# Interface mutations in a nanobody designed against elongation factor 1-gamma

The target is the C-terminal domain of elongation factor 1-gamma from Prunus avium.

Target sequence: PKNPLDLLPPSNMVLDDWKRLYSNTKTNFREVAIKGFWDMYDPEGYSLWFCEYKYNDENTVSFVTLNKVGGFLQRMDLARKYAFGKMLVIGSEPPFKVKGLWLFRGQEIPPFVMEECYDMELYNWTKVDLSDENQKERVNQVIEDQEPFEGEALLDAKCFK

Starting nanobody sequence (each chain is numbered sequentially): QVQLVESGGGLVQAGGSLRLSCAASGFTSSITRSAWFRRAPGKEREFVAYIIRRRGYTEYTDSVKGRFTISRDHAKNTVSLQMNSLRPEDTAVYYCAKEVGSDSYGFNYWGQGTRVTVSA

All structures and outcomes described here are computational predictions, and none reflects a measured affinity.

## CDR1 near target L66 and K158

Round 1 introduces T32Y into the nanobody's CDR1, and predicted affinity falls. The original threonine only grazes target K158, while the tyrosine finds no stable partner on the target. The aromatic ring seems to add bulk at the edge of the interface without any packing in return, and the starting design remains the current lead.

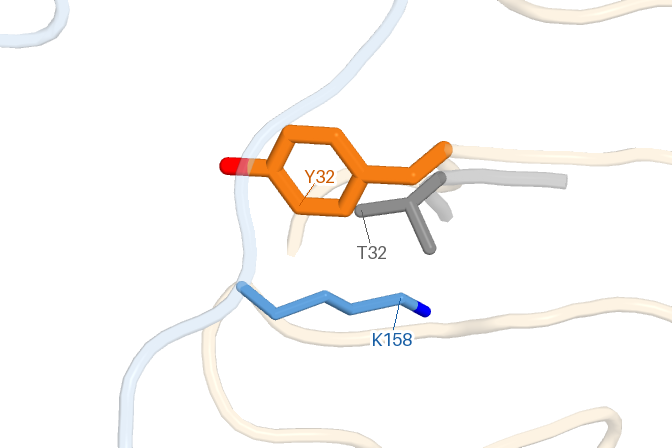
T32Y near target K158, with the old side chain in gray, the new one in orange and the target residue in blue. Dashes in these pictures mark polar contacts in a single prediction; the text goes by what most predictions agree on, which may be fewer bonds.

In round 2, T32R is predicted to be tolerated, with no clear gain, and is not retained. The arginine forms a salt bridge with target D156 and a hydrogen bond to the backbone of target A157, but it also brings positive charge close to target K158. Elsewhere, binder R55 and D103 lose their salt bridges to target E147 and K161, respectively, although R55 finds other contacts. These gains and losses plausibly cancel.

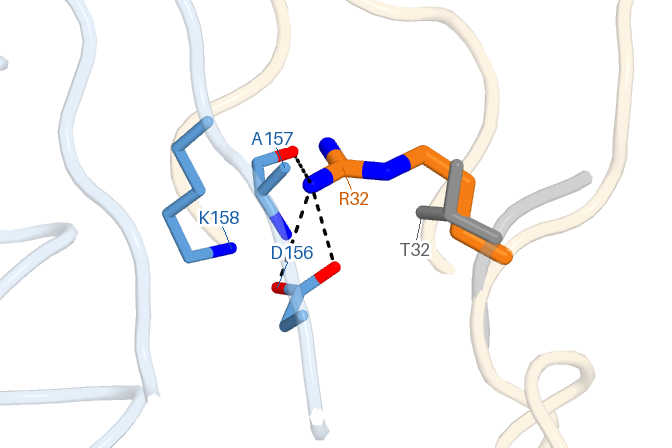
T32R with target D156, A157 and K158.

R33S, in round 3, is expected to reduce affinity. The arginine rests against target L66, whereas serine makes no lasting contact. Binder F37 also leaves target F63, and binder Y50 loses its hydrogen bonds to target S62. Removing a positive charge from beside target K158 apparently does not make up for this looser hold on the target helix.

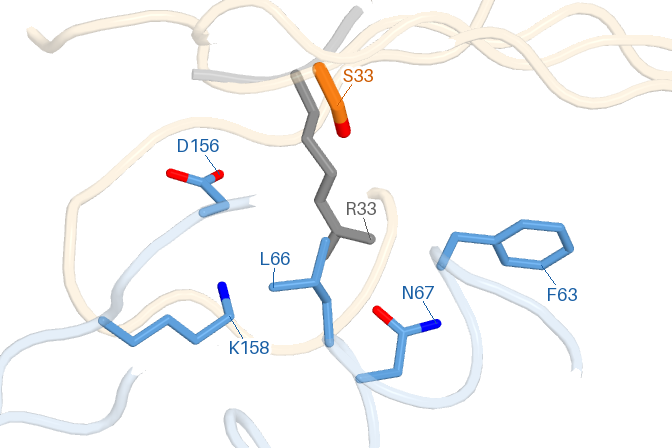
R33S with target F63, L66, N67, D156 and K158.

## CDR3 and the target's C-terminal strand

Round 4 tests S104Y, which is predicted to impair binding. A marginal contact with target K158 becomes a hydrogen bond made through the residue's backbone, and neighbouring binder Y105 gains a hydrogen bond to the backbone of target L73. These added contacts do not explain the decline.

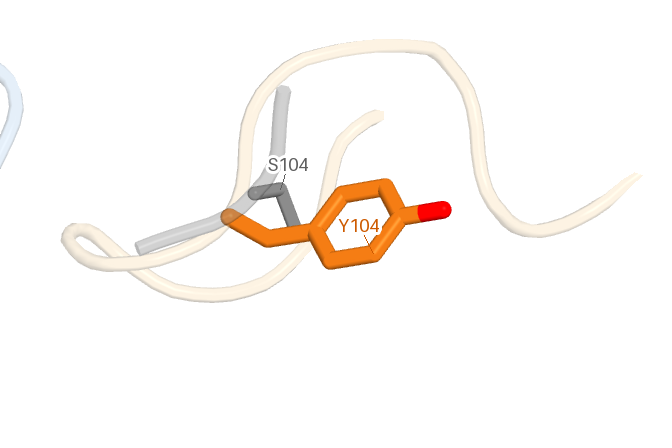
Close-up of S104Y in the binder.

With V100L in round 5, predicted affinity falls sharply. Neither valine nor leucine holds a persistent contact with the target, and the changes elsewhere only add packing. The contacts therefore leave the loss unexplained, though the β-branched valine may help to shape CDR3.

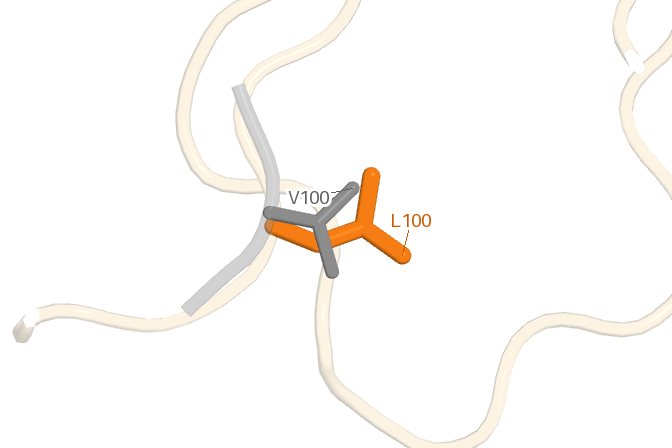
Close-up of V100L in the binder.

E99D, in round 6, is predicted to be severely damaging. The glutamate forms a salt bridge with target K158 despite lying near the like-charged target D156. With aspartate, the nanobody cannot be placed reliably on the target, so no new contacts can be described. Because the charge is unchanged, the longer reach of glutamate is probably what matters.

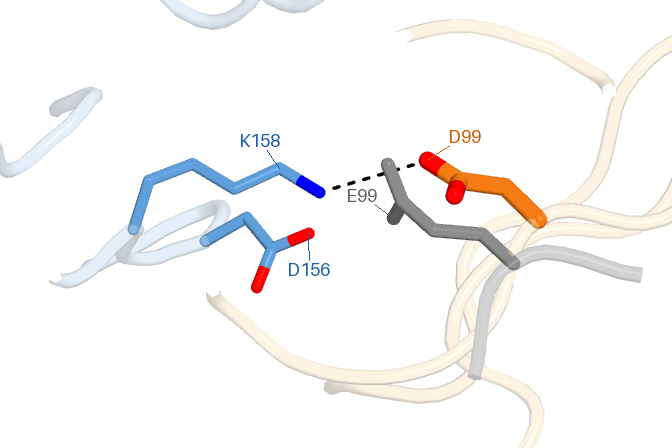
E99D with target D156 and K158.

Round 7 brings N108D, which is expected to enhance affinity and becomes part of the current lead. Neither the asparagine nor the aspartate engages the target consistently, so direct contacts do not account for the benefit. An effect on loop conformation or longer-range electrostatics is possible.

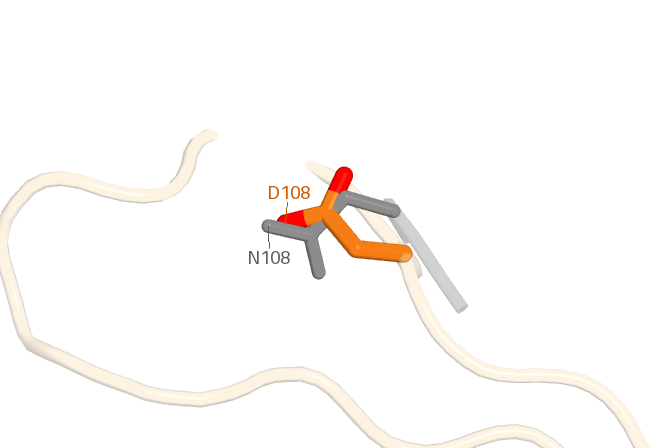
Close-up of N108D in the binder.

## The CDR1 edge beside target K158

In round 8, T32S is made on the N108D background and is predicted to be damaging. Serine brushes target K158 much as threonine does, and binder R33 and I52 even gain contacts. The interface offers no clear cause, but the methyl group of threonine may support the local shape of CDR1.

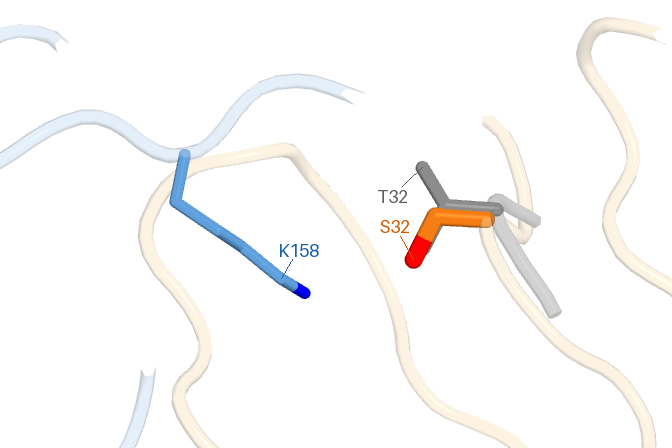
T32S beside target K158.

T32D follows in round 9 and is expected to reduce affinity greatly. Although aspartate could in principle pair with target K158, even the faint contact there disappears. Binder R33 trades its packing against target L66 for a salt bridge with target D156, and binder F37 separates from target F63. As with R33S, the loss may reflect disturbed packing along the target helix.

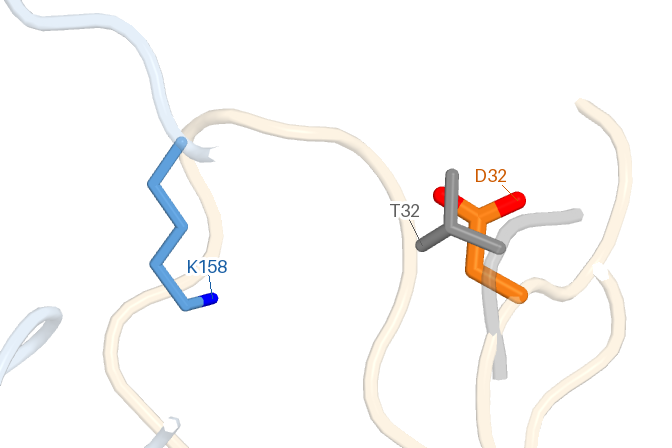
T32D near target K158.

## CDR3 and CDR1 along the target helix and C-terminus

Predicted affinity falls with Y105L in round 10. The tyrosine lies against target G70, L73 and Q74 and, in the current lead, hydrogen-bonds to the backbone of target C159. Leucine keeps only the packing with L73 and Q74. A flat ring probably suits the helix surface left open by glycine, and the leucine side chain offers no polar group in place of the hydroxyl.

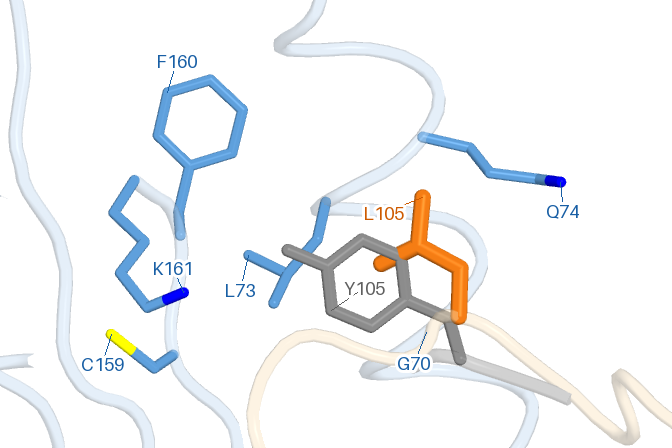
Y105L with target G70, L73, Q74 and C159 to K161.

Round 11 introduces D103Q, which is predicted to impair binding. Glutamine still lies against target K161, but a neutral hydrogen bond replaces the salt bridge. Binder S104 and Y105 also lose their hydrogen bonds to target K158 and C159, respectively. The charge pair thus appears to help align this stretch of CDR3 with the target's C-terminus.

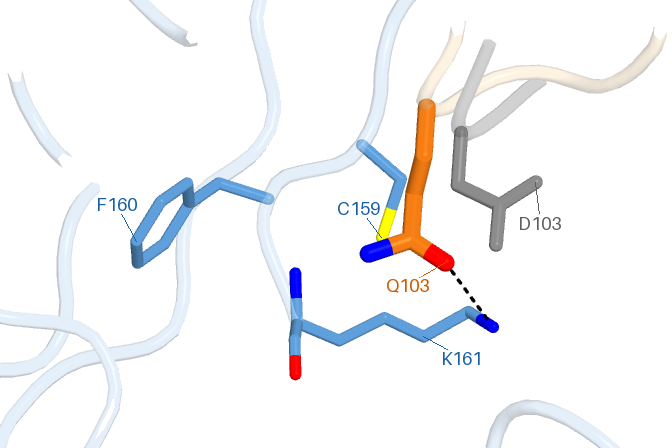
D103Q with target C159, F160 and K161.

R33F, in round 12, is predicted to be highly damaging. The arginine contacts target L66, and although phenylalanine might seem a natural partner for leucine, the variant yields no dependable model of the complex. Taken with R33S, this suggests that the position needs the length, flexibility or charge of arginine, without showing which.

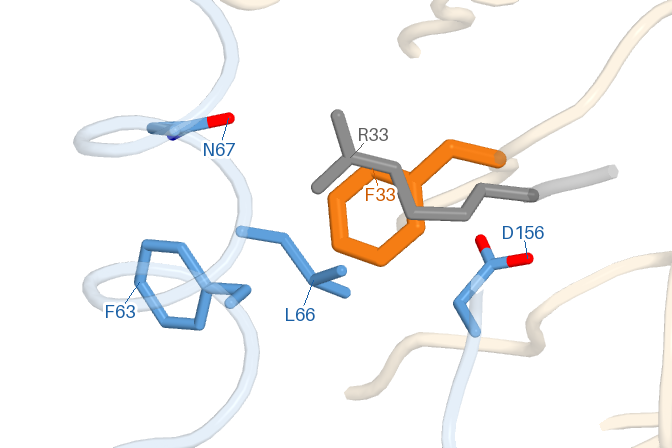
R33F with target F63, L66, N67 and D156.

In round 13, S102D raises predicted affinity slightly and joins N108D in the current lead. The main-chain hydrogen bond between this residue and target C159 is preserved. Aspartate adds packing against C159 and a hydrogen bond to target Y22, whose hydroxyl is a good donor for a carboxylate. These additions plausibly supply the small gain.

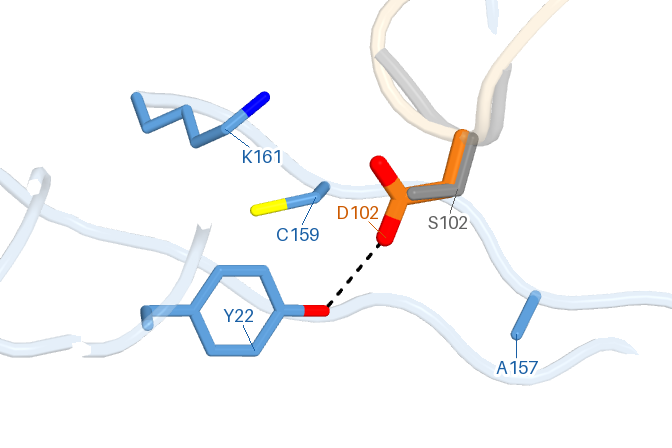
S102D with target Y22, A157, C159 and K161.

## CDR2 around target L155

Round 14 tests Y57W, which leaves predicted affinity essentially unchanged and is not carried forward. Tryptophan keeps the tyrosine's contacts with target S62, F96 and L155, extends to target E93 and P94, and hydrogen-bonds to S62. Binder R55, however, loses its salt bridge with target E147, which may offset the broader packing.

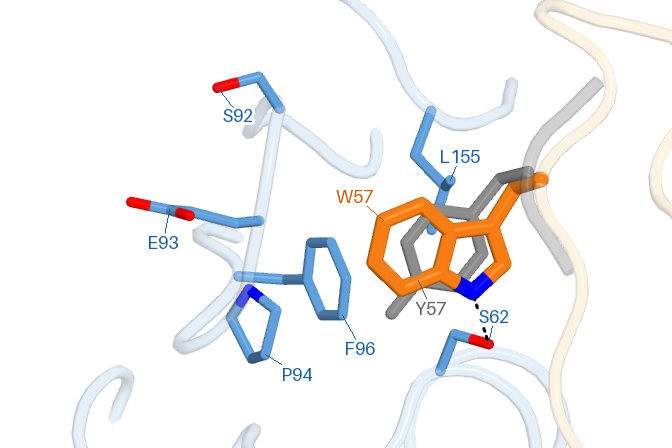
Y57W with target S62, S92, E93, P94, F96 and L155.

I52L, in round 15, is predicted to improve binding. In the preceding lead, isoleucine touches only target L155, whereas leucine spans target L155 and L66. Moving the branch point outward seems to give a better fit between these hydrophobic residues of strand and helix, even though binder E59 gives up some contact with target S62 and F63. The current lead is now I52L+S102D+N108D.

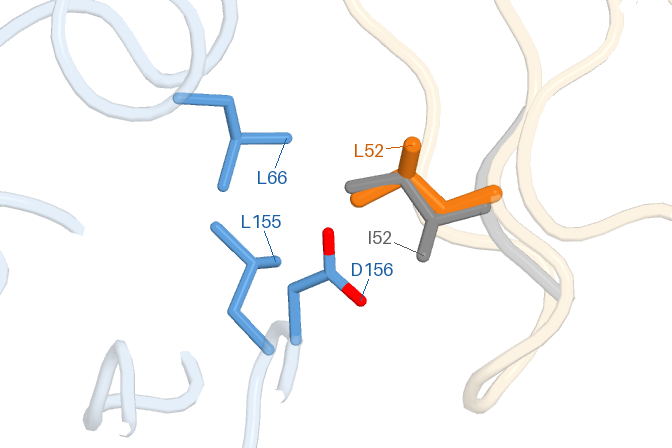
I52L with target L66, L155 and D156.

## CDR1 and CDR3 beside target K158 and C159

Round 16 applies T32S to this lead, and the mutation is again expected to reduce affinity. Either side chain only skims target K158. This time binder R54 loses its salt bridge with target E147, and binder R55 its packing against target A153. The accompanying shifts differ from those of round 8, so the preference for threonine over serine is better supported than any one mechanism.

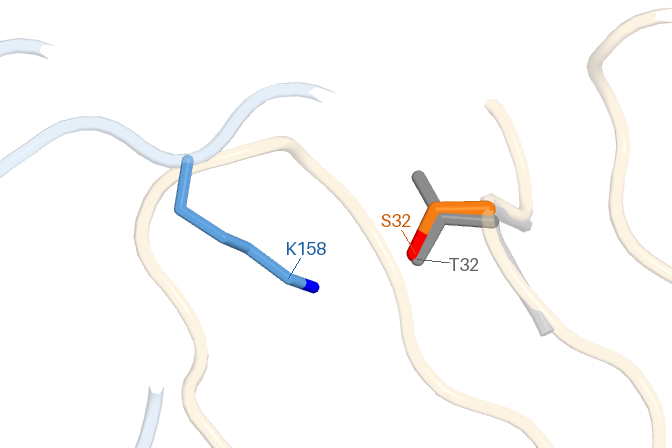
T32S with target K158.

The reversion D102S, in round 17, lowers predicted affinity. Serine retains the main-chain hydrogen bond with target C159 but loses the packing there and the hydrogen bond to target Y22. This mirrors round 13 and strengthens the inference that the aspartate's added contacts are useful.

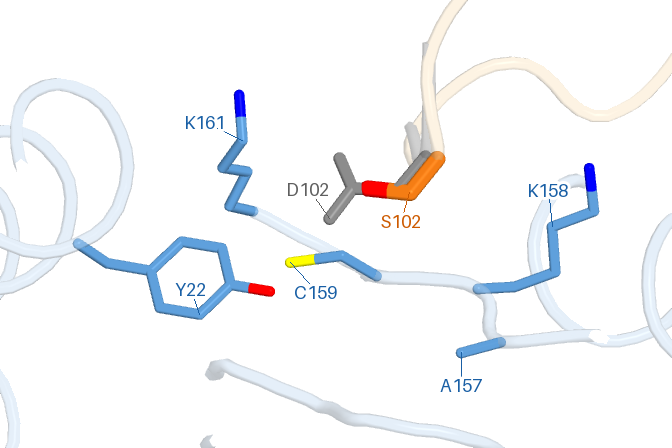
D102S with target Y22, A157, K158, C159 and K161.

In round 18, D102L is predicted to impair binding severely. Leucine also keeps the main-chain bond and settles against target A157, but it cannot hydrogen-bond to target Y22. Binder Y105 additionally loses its bond to the backbone of target C159. Across the residues tried, this site appears to prefer a compact polar side chain, with aspartate ahead of serine.

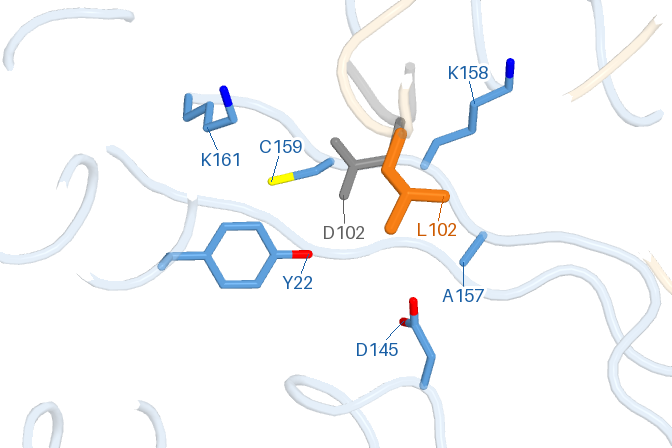
D102L with target Y22, D145, A157, K158, C159 and K161.

## CDR2 at the target loops

R55M, in round 19, is predicted to be tolerated without advantage, so the lead keeps arginine. Methionine gives up the salt bridge with target E147 and the hydrogen bonds to the backbones of target G91 and L154. It still lies against target S92 and A153 and also reaches target L155. Nonpolar packing may compensate here, or the polar contacts may contribute little.

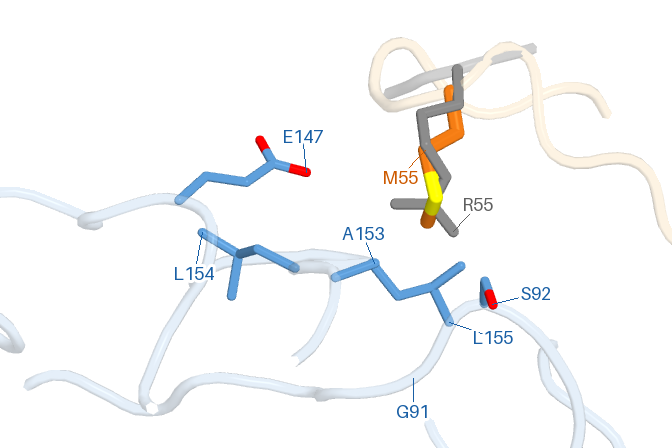
R55M with target G91, S92, E147 and A153 to L155.

## The complete interface

The best design overall is I52L+S102D+N108D, whose predicted binding is much better than that of the starting nanobody and whose interface is modelled with confidence.

Final sequence: QVQLVESGGGLVQAGGSLRLSCAASGFTSSITRSAWFRRAPGKEREFVAYILRRRGYTEYTDSVKGRFTISRDHAKNTVSLQMNSLRPEDTAVYYCAKEVGDDSYGFDYWGQGTRVTVSA

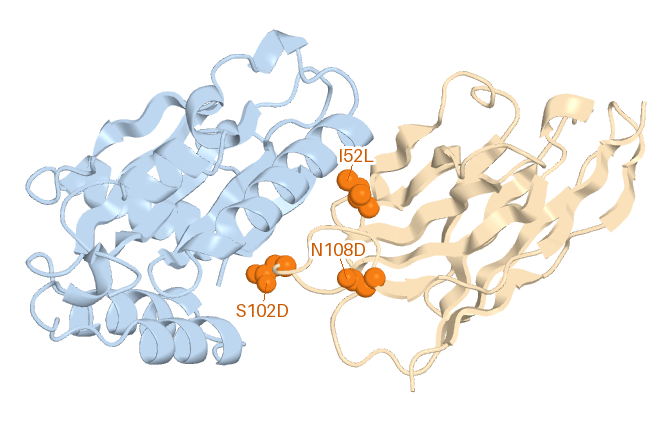
The final complex, with the target in pale blue, the binder in pale orange and the side chains that differ from the start as orange spheres.

The predictions favor a binder that covers the target's hydrophobic F63, L66 and L155. Aromatic binder residues F37, F47 and Y50 gather around F63, and leucine is preferred to isoleucine at binder position 52, between L66 and L155. Position 57 accepts tyrosine or tryptophan, and position 55 arginine or methionine. Binder R54 pairs with target D145 and E147, while binder Y50 and E59 hydrogen-bond to target S62, although these residues, like F37 and F47, are untested by mutation.

Along the target's C-terminus, the models favor precisely placed acidic residues in CDR3: E99 for target K158, D102 for target Y22 and C159, and D103 for target K161. Binder Y105 supplies an aromatic ring against the helix. T32, R33, V100 and D108 are also preferred in the binder, despite having little or no direct contact in the final model.

The predictions disfavor shortening E99, replacing D103 with a neutral amide, placing leucine at binder positions 100, 102 or 105, and putting tyrosine at 104. In CDR1, the residues to avoid are tyrosine, serine and especially aspartate at position 32, and serine and especially phenylalanine at position 33.